Nanobody variants against an archaeal RelE/StbE-family toxin, worked through one at a time

The target is an mRNA interferase toxin of the RelE/StbE family, from a type II toxin-antitoxin system in Archaea; the chain used may be one domain of it. Toxins of this family cut mRNA and are held in check by a partner antitoxin. Target sequence: MMNWEISVTEEFSKQFKKHRKDGEFVKALDRKIERLKENPHSVGDRLSGNLHGYKSTRITGKLRLIFKIVLDKNEVQLTAIDHRKFDYDRFNFT

The binder is a nanobody (VHH), so CDR1, CDR2 and CDR3 do most of the work. Starting sequence: QVQLVESGGGLVQAGGSLRLSCAASGSPLILYDAGWYRQAPGKQRELVAAIDIADDINYADSVKGRFTLSRDNAKNTVYLQMNSLKPEDTAVYYCNVRSLRSYWGQGTQVTVSS

Computed backbone of the complex, before any changes:
Amino acid sequence: MMNWEISVTEEFSKQFKKHRKDGEFVKALDRKIERLKENPHSVGDRLSGNLHGYKSTRITGKLRLIFKIVLDKNEVQLTAIDHRKFDYDRFNFT
Amino acid sequence: QVQLVESGGGLVQAGGSLRLSCAASGSPLILYDAGWYRQAPGKQRELVAAIDIADDINYADSVKGRFTLSRDNAKNTVYLQMNSLKPEDTAVYYCNVRSLRSYWGQGTQVTVSS
């Protein structure tokens, strides 16, 4: 059974560079990516509203990985990191 | 499941240049430490040059000023530009990509004649 391909967006790359010297963050992200390669449907939760079609999963602390499953390419696109860009307080009760 | 394909090795006269390429597939190289190791006959494999995920580059003392490591994220490829080659640079050169797991290419021979 083939593993899923991984791709990244420019936004993800920019945000990754802010955290890439944090060893705990890098290790946690790598574990998530390995699980995404095996079965992205089993990782994280679907998002709603203007983020419909995306999923998120915790990396460390308040940091979440936002990703999209691209079925026709057998690919997982890593779209963003940073809880602040997906401020759930503005979409839900606070 | 990162696959690595090395190329660019060969025979060159001392003082010459070669450019090694390591094309990766399966995952974007930006997510990994990447670099080149080499192994000469009868010697242990040694680091030549590496770039970590923070884009910090380290070179072995024996190659500083002569070799340049670079990464092209658009082509998902790591390059080693080797200038001012010496006979002692003769070795099999291996591409390495690493995170929690380590991935190796099959190696490419570089031979520098005097």

Numbering simply counts along each chain as shown, so it won't match Kabat or IMGT numbers. Everything here is computed, not measured: a structure prediction model builds each complex, and how it rates the interface decides whether binding is called better or worse.

The site on the target combines a greasy patch with a charged rim. The patch is made by I6, S7 and V8 on a strand and by F12, F16, V26 and I33 on helices. Around it sit the positive residues R20, K21 and K37 and the negative residues E5, D30, E34 and E38. In the starting model, binder CDR1 puts P28 on target I6, S7 and V8, and L31 on target F12 and I33, while Y32 hydrogen-bonds to target K37. In CDR2, I53 packs on target R20 and V26, A54 on target K21, and D55 forms a salt bridge with target R20. In CDR3, S99 and L100 both engage target D30, L100 through its backbone as well as its side chain.

Each variant below is made from the running best and replaces it only if it is predicted to do better.

1. D to N at position 56, in CDR2. With this swap, the association with the target is predicted to hold, about level with the start. D56 has no steady contact with the target, and neither does N56. The swap removes a negative charge at nearly constant size, and a residue that touches nothing probably has little to lose by that. The running best stays as it was.

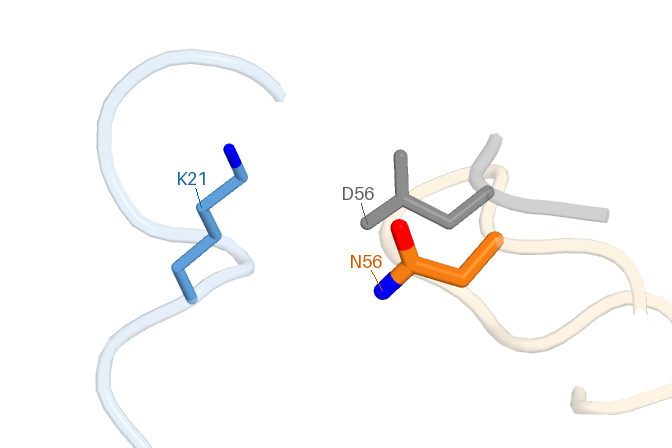
D to N at position 56, with target K21 drawn; the old side chain is gray, the new one orange and the target blue. Dashes in these pictures mark polar contacts in a single prediction; the discussion ignores those that don't recur across predictions.

2. S to G at position 27 plus L to A at position 31, both in CDR1. The pair is predicted to be a large loss for binding. In the running best, S27 only grazes target I6 and K37, while L31 packs on target F12 and I33. The model can't place this variant with confidence, so there are no new contacts to read. Alanine keeps little of leucine's greasy surface, which may leave F12 and I33 poorly covered, but the pair alone can't say how the damage divides. The running best is unchanged.

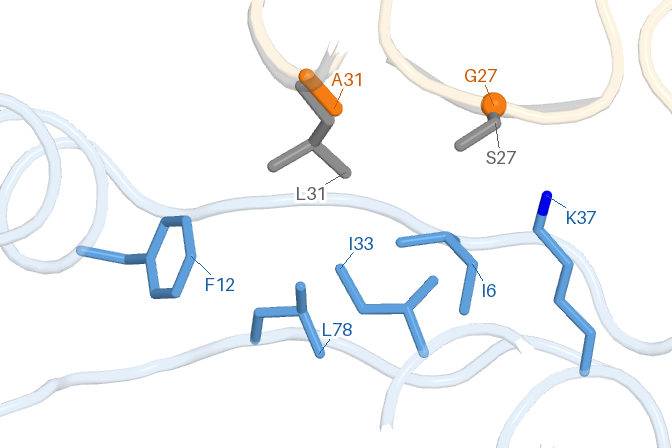
S to G at position 27 and L to A at position 31, laid onto the earlier design's pose, with target I6, F12, I33, K37 and L78 drawn.

3. A to S at position 54 in CDR2 plus L to A at position 100 in CDR3. Together they are predicted to be unfavorable for binding. A54 packs on target K21. L100 packs on target D30 and also hydrogen-bonds to it through its own backbone. No trustworthy placement comes back for the variant. Trimming leucine to alanine removes side-chain bulk that was resting on the target, a plausible part of the loss, though the serine arrives at the same time and can't be cleared. The running best stays.

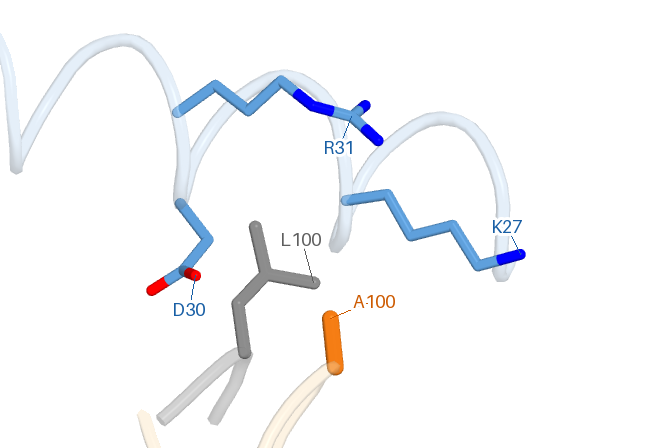
L to A at position 100, with target K27, D30 and R31 drawn.

4. I to L at position 30 plus Y to I at position 32, both in CDR1. With these swaps, the association is predicted to deteriorate. I30 makes only light contact with target V8, S13 and F16, whereas Y32 hydrogen-bonds to target K37. The new interface is too uncertain to interpret. Isoleucine has no polar group in its side chain to replace tyrosine's hydrogen bond, so that swap is a reasonable suspect, but the two aren't separated here. The design is not carried forward.

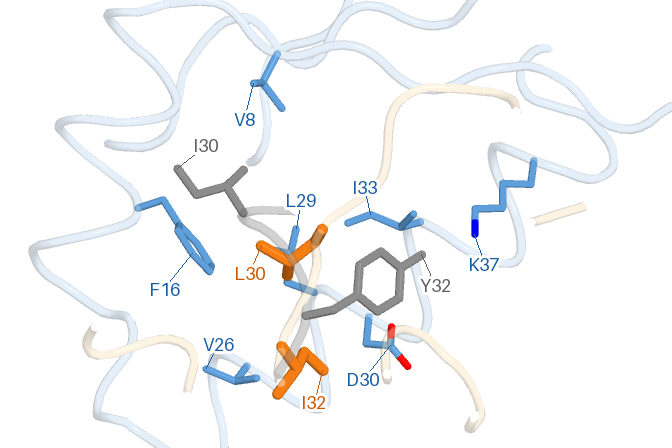
I to L at position 30 and Y to I at position 32, laid onto the earlier design's pose, with target V8, F16, V26, L29, D30, I33 and K37 drawn.

5. S to K at position 99 plus R to Y at position 101, both in CDR3. The pair is a predicted loss for binding. S99 hydrogen-bonds to target D30, and R101 comes only lightly near target E34. The variant has no reliable pose. On charge alone, a lysine facing D30 looks attractive, so the contacts don't explain the result directly; the other swap does remove a positive charge close to E34, which may count against it. The running best stays in place.

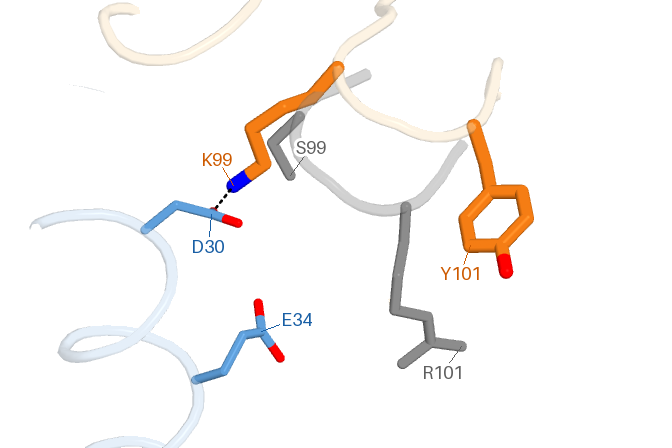
S to K at position 99 and R to Y at position 101, with target D30 and E34 drawn.

6. P to Y at position 28, in CDR1. This swap is predicted to be unfavorable for binding. P28 packs on target I6, S7 and V8, a neat fit of a compact, greasy residue against a strand. What Y28 does instead is unclear, since the model is not sure of the pose. Tyrosine is much larger than proline, and the likely problem is that this spot has no room for it. With only one swap made, the loss does belong to position 28. The running best is kept.

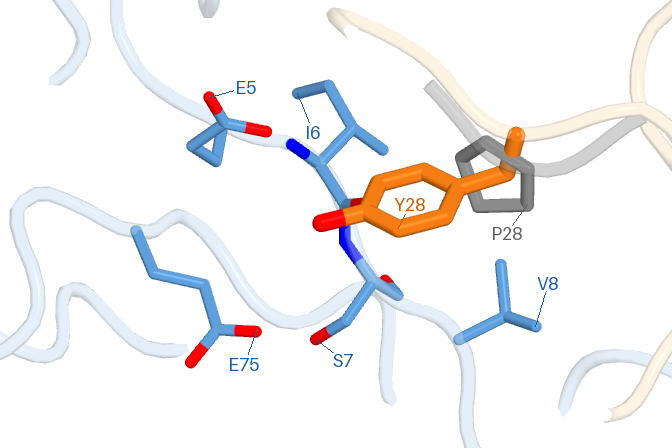
P to Y at position 28, laid onto the earlier design's pose, with target E5, I6, S7, V8 and E75 drawn.

7. S to G at position 27, this time alone. With this swap, the association is predicted to deteriorate. S27 has only slight contact with target I6 and K37, and the glycine version again lacks a dependable pose. Glycine has no side chain and makes a loop more flexible, so a less settled CDR1 is one possible reason; the contacts by themselves are too thin to show it. Variant 2, which also carried L to A at position 31, fell further, which hints that L31 matters too. The running best does not change.

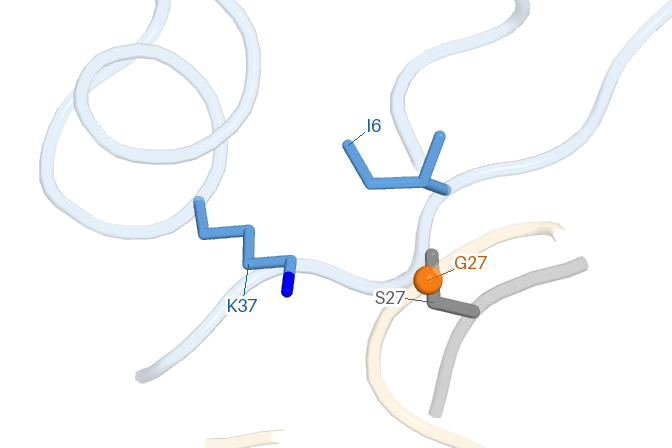
S to G at position 27, with target I6 and K37 drawn.

8. S to V at position 27 in CDR1 plus S to L at position 99 in CDR3. The pair is a predicted loss for binding. S27 sits lightly by target I6 and K37, and S99 hydrogen-bonds to target D30. The replacement contacts can't be read with any confidence. Both swaps trade a small polar side chain for a greasy one, and leucine has nothing polar to offer the charged D30. That may explain part of the loss, but valine could share the blame. The running best remains.

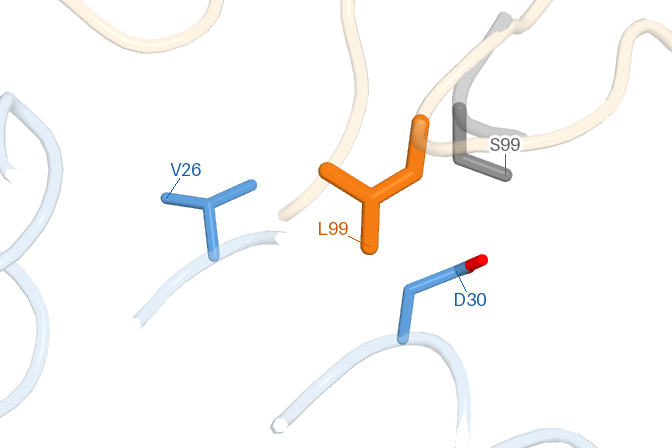
S to L at position 99, with target V26 and D30 drawn.

9. D to N at position 55 in CDR2 plus S to N at position 99 in CDR3. Together they are predicted to be unfavorable for binding. D55 packs on target R20 and forms a salt bridge with it, while S99 hydrogen-bonds to target D30. The model doesn't settle on a pose for the variant. Asparagine is uncharged, so it cannot keep the salt bridge, which probably costs something; how much the swap at 99 adds is unknown. The running best holds its place.

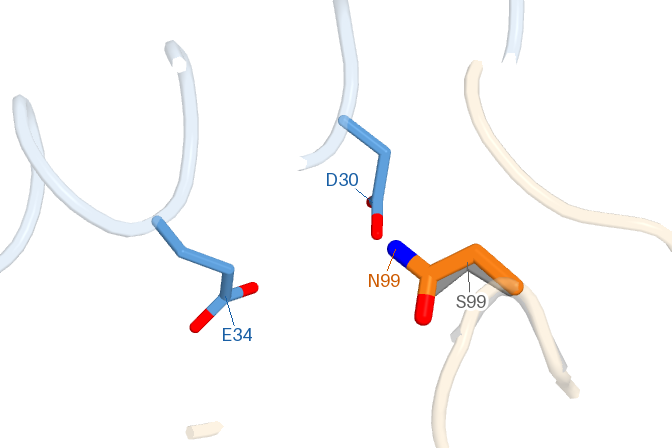
S to N at position 99, laid onto the earlier design's pose, with target D30 and E34 drawn.

10. I to V at position 30 in CDR1 plus L to G at position 100 in CDR3. With these swaps, the association is predicted to deteriorate. I30 lightly touches target V8, S13 and F16; L100 packs on target D30 and hydrogen-bonds to it through its backbone. The resulting interface is not modelled confidently. Valine is a mild trim of isoleucine, while glycine removes the leucine side chain entirely, so the second swap looks the more costly, though that is a guess from size. The running best stays.

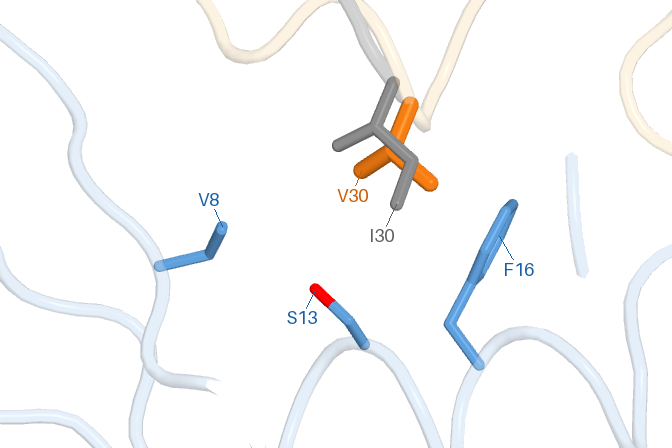
I to V at position 30, with target V8, S13 and F16 drawn.

11. I to L at position 53, in CDR2. This swap is predicted to be binding-neutral. I53 packs on target R20 and V26 and makes a backbone hydrogen bond to R20. L53 keeps that hydrogen bond and the packing on V26, but no longer packs on R20. The two side chains are equally greasy and the same size, differing only in where they branch, which fits a result this flat. The running best is not replaced.

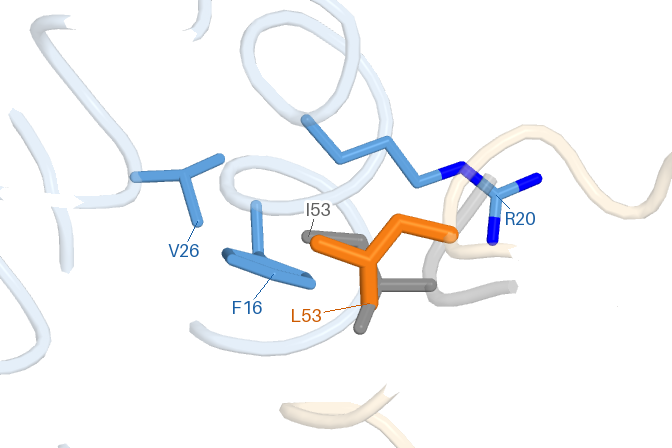
I to L at position 53, with target F16, R20 and V26 drawn.

12. G to R at position 26, at the start of CDR1. This swap is predicted to be favorable for binding. G26 has only faint contact with target W4, E5 and I6. R26 packs on target E5 and shares a backbone-to-backbone hydrogen bond with target I6. A long positive side chain beside a negative glutamate is a sensible match of charge, and that is the likely source of the gain. This design becomes the running best, and later variants carry R26.

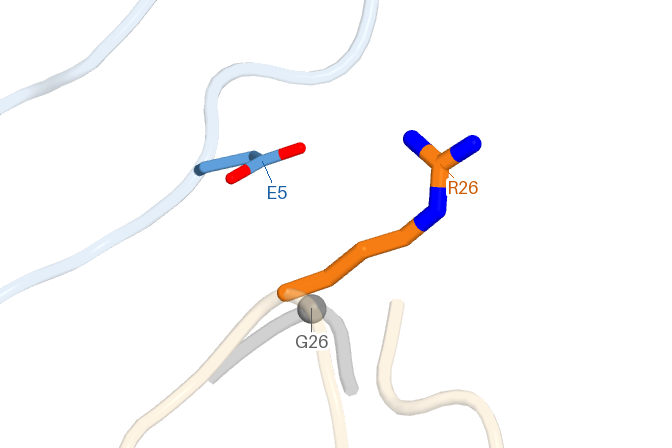
G to R at position 26, with target E5 drawn.

13. I to L at position 53 in CDR2 plus L to P at position 100 in CDR3, on the R26 background. With these swaps, the association is predicted to deteriorate. In the new running best, I53 packs on target F16, and L100 packs on target D30 and R31 while keeping its backbone hydrogen bond to D30. The variant's own contacts stay unresolved. The same swap at 53 was neutral in variant 11, so suspicion falls on proline, which stiffens the backbone and is a smaller side chain. The background has changed, though, so this is not proof. The R26 design stays the running best.

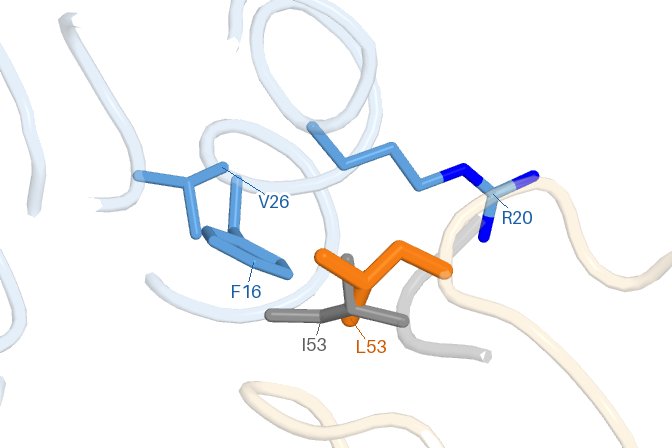
I to L at position 53, with target F16, R20 and V26 drawn.

14. Y to P at position 32, in CDR1. This is predicted to be a large loss for binding. Y32 hydrogen-bonds to target K37, and no confident arrangement emerges once it is gone. Proline can't supply that side-chain hydrogen bond, loses the aromatic ring and restricts the loop's backbone, any of which could hurt. Since nothing else changes, the loss is tied to position 32. The running best is still the R26 design.

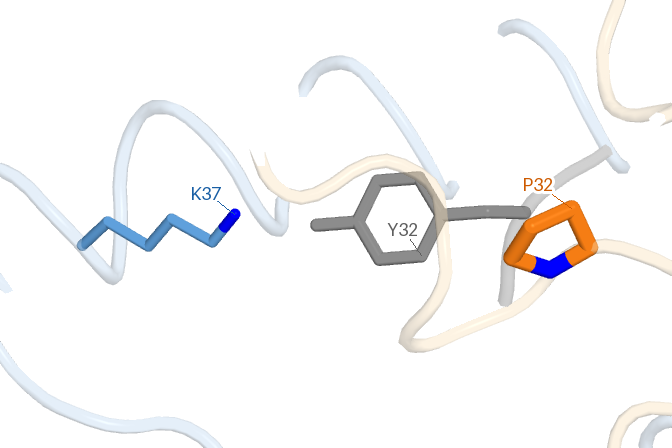
Y to P at position 32, with target K37 drawn.

15. I to M at position 30 in CDR1 plus I to V at position 53 in CDR2. Together they are predicted to be favorable for binding. Before, I30 and I53 both pack on target F16. Afterwards M30 packs on target S13 and F16, and V53 packs on target V26. S99 loses its hydrogen bond to target D30 along the way, yet the balance is still positive. Methionine is longer and more flexible than isoleucine, which may help it spread over F16, but the pair isn't split, so neither swap gets the credit. This is the new running best.

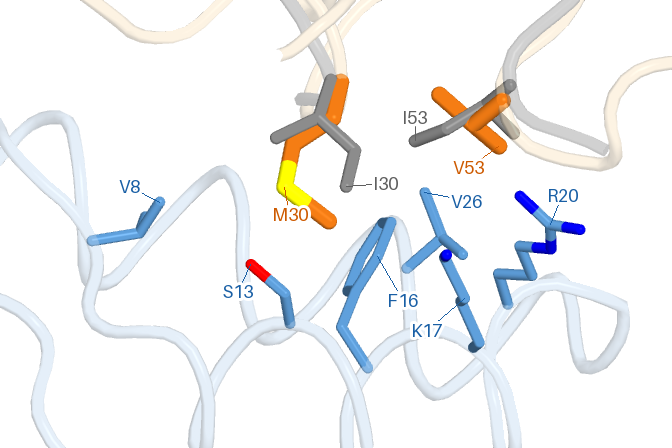
I to M at position 30 and I to V at position 53, with target V8, S13, F16, K17, R20 and V26 drawn.

16. D to T at position 33 in CDR1 plus R to K at position 101 in CDR3. With these swaps, the association is predicted to improve. Neither D33 nor T33 has a steady contact with the target. R101 lightly meets target E34, and K101 lightly meets target E34 and E38. V53, carried over from the previous variant, now also packs on target F16. Keeping a positive charge near two glutamates makes sense, but contacts this light don't really explain the gain. This design takes over as the running best.

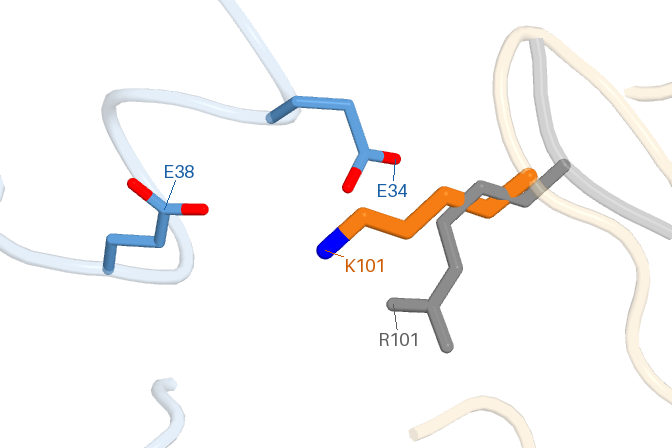
R to K at position 101, with target E34 and E38 drawn.

That last variant is the overall best, predicted to bind far better than the start. It carries R26, M30, T33, V53 and K101. Final sequence: QVQLVESGGGLVQAGGSLRLSCAASRSPLMLYTAGWYRQAPGKQRELVAAIDVADDINYADSVKGRFTLSRDNAKNTVYLQMNSLKPEDTAVYYCNVRSLKSYWGQGTQVTVSS

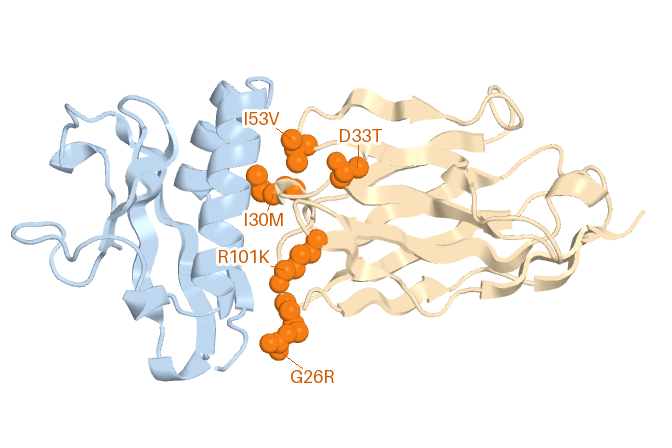
The whole final complex, with the target pale blue, the binder pale orange and the side chains that differ from the start shown as orange spheres.

The model is moderately confident in this interface. R26 now forms a salt bridge with target E5 and hydrogen-bonds to the backbone of target N3. P28, L31 and Y32 keep their roles, V53 packs on target F16 and V26, and D55 still pairs with target R20.

So what does this target want from a binder, going by the predictions? At 26, a long positive side chain to meet E5; this is the clearest single gain. At 28, the compact proline already there, since bulky tyrosine loses. At 27, keep serine: glycine loses on its own, and valine loses in a pair. At 31, a sizeable greasy residue for F12 and I33 looks right, though alanine was tried only alongside another swap. At 32, keep tyrosine for K37; proline costs a lot, and isoleucine fails in company.

The F16 and V26 patch favors aliphatic side chains at 53, where leucine is tolerated alone and valine belongs to a winning pair. At 30, methionine is the version that comes with a gain, while leucine and valine appear only in losing pairs. At 55, a negative charge suits R20. At 99, serine is the safe choice, as lysine, leucine and asparagine all sit in losing pairs. At 100, leucine looks worth keeping, since alanine, glycine and proline do no better, again always in pairs. At 101, a positive charge facing E34 and E38 is the reasonable bet.

What to avoid, then, is shrinking the greasy contacts, dropping the charge partners, or putting glycine or proline into CDR positions that already have a job.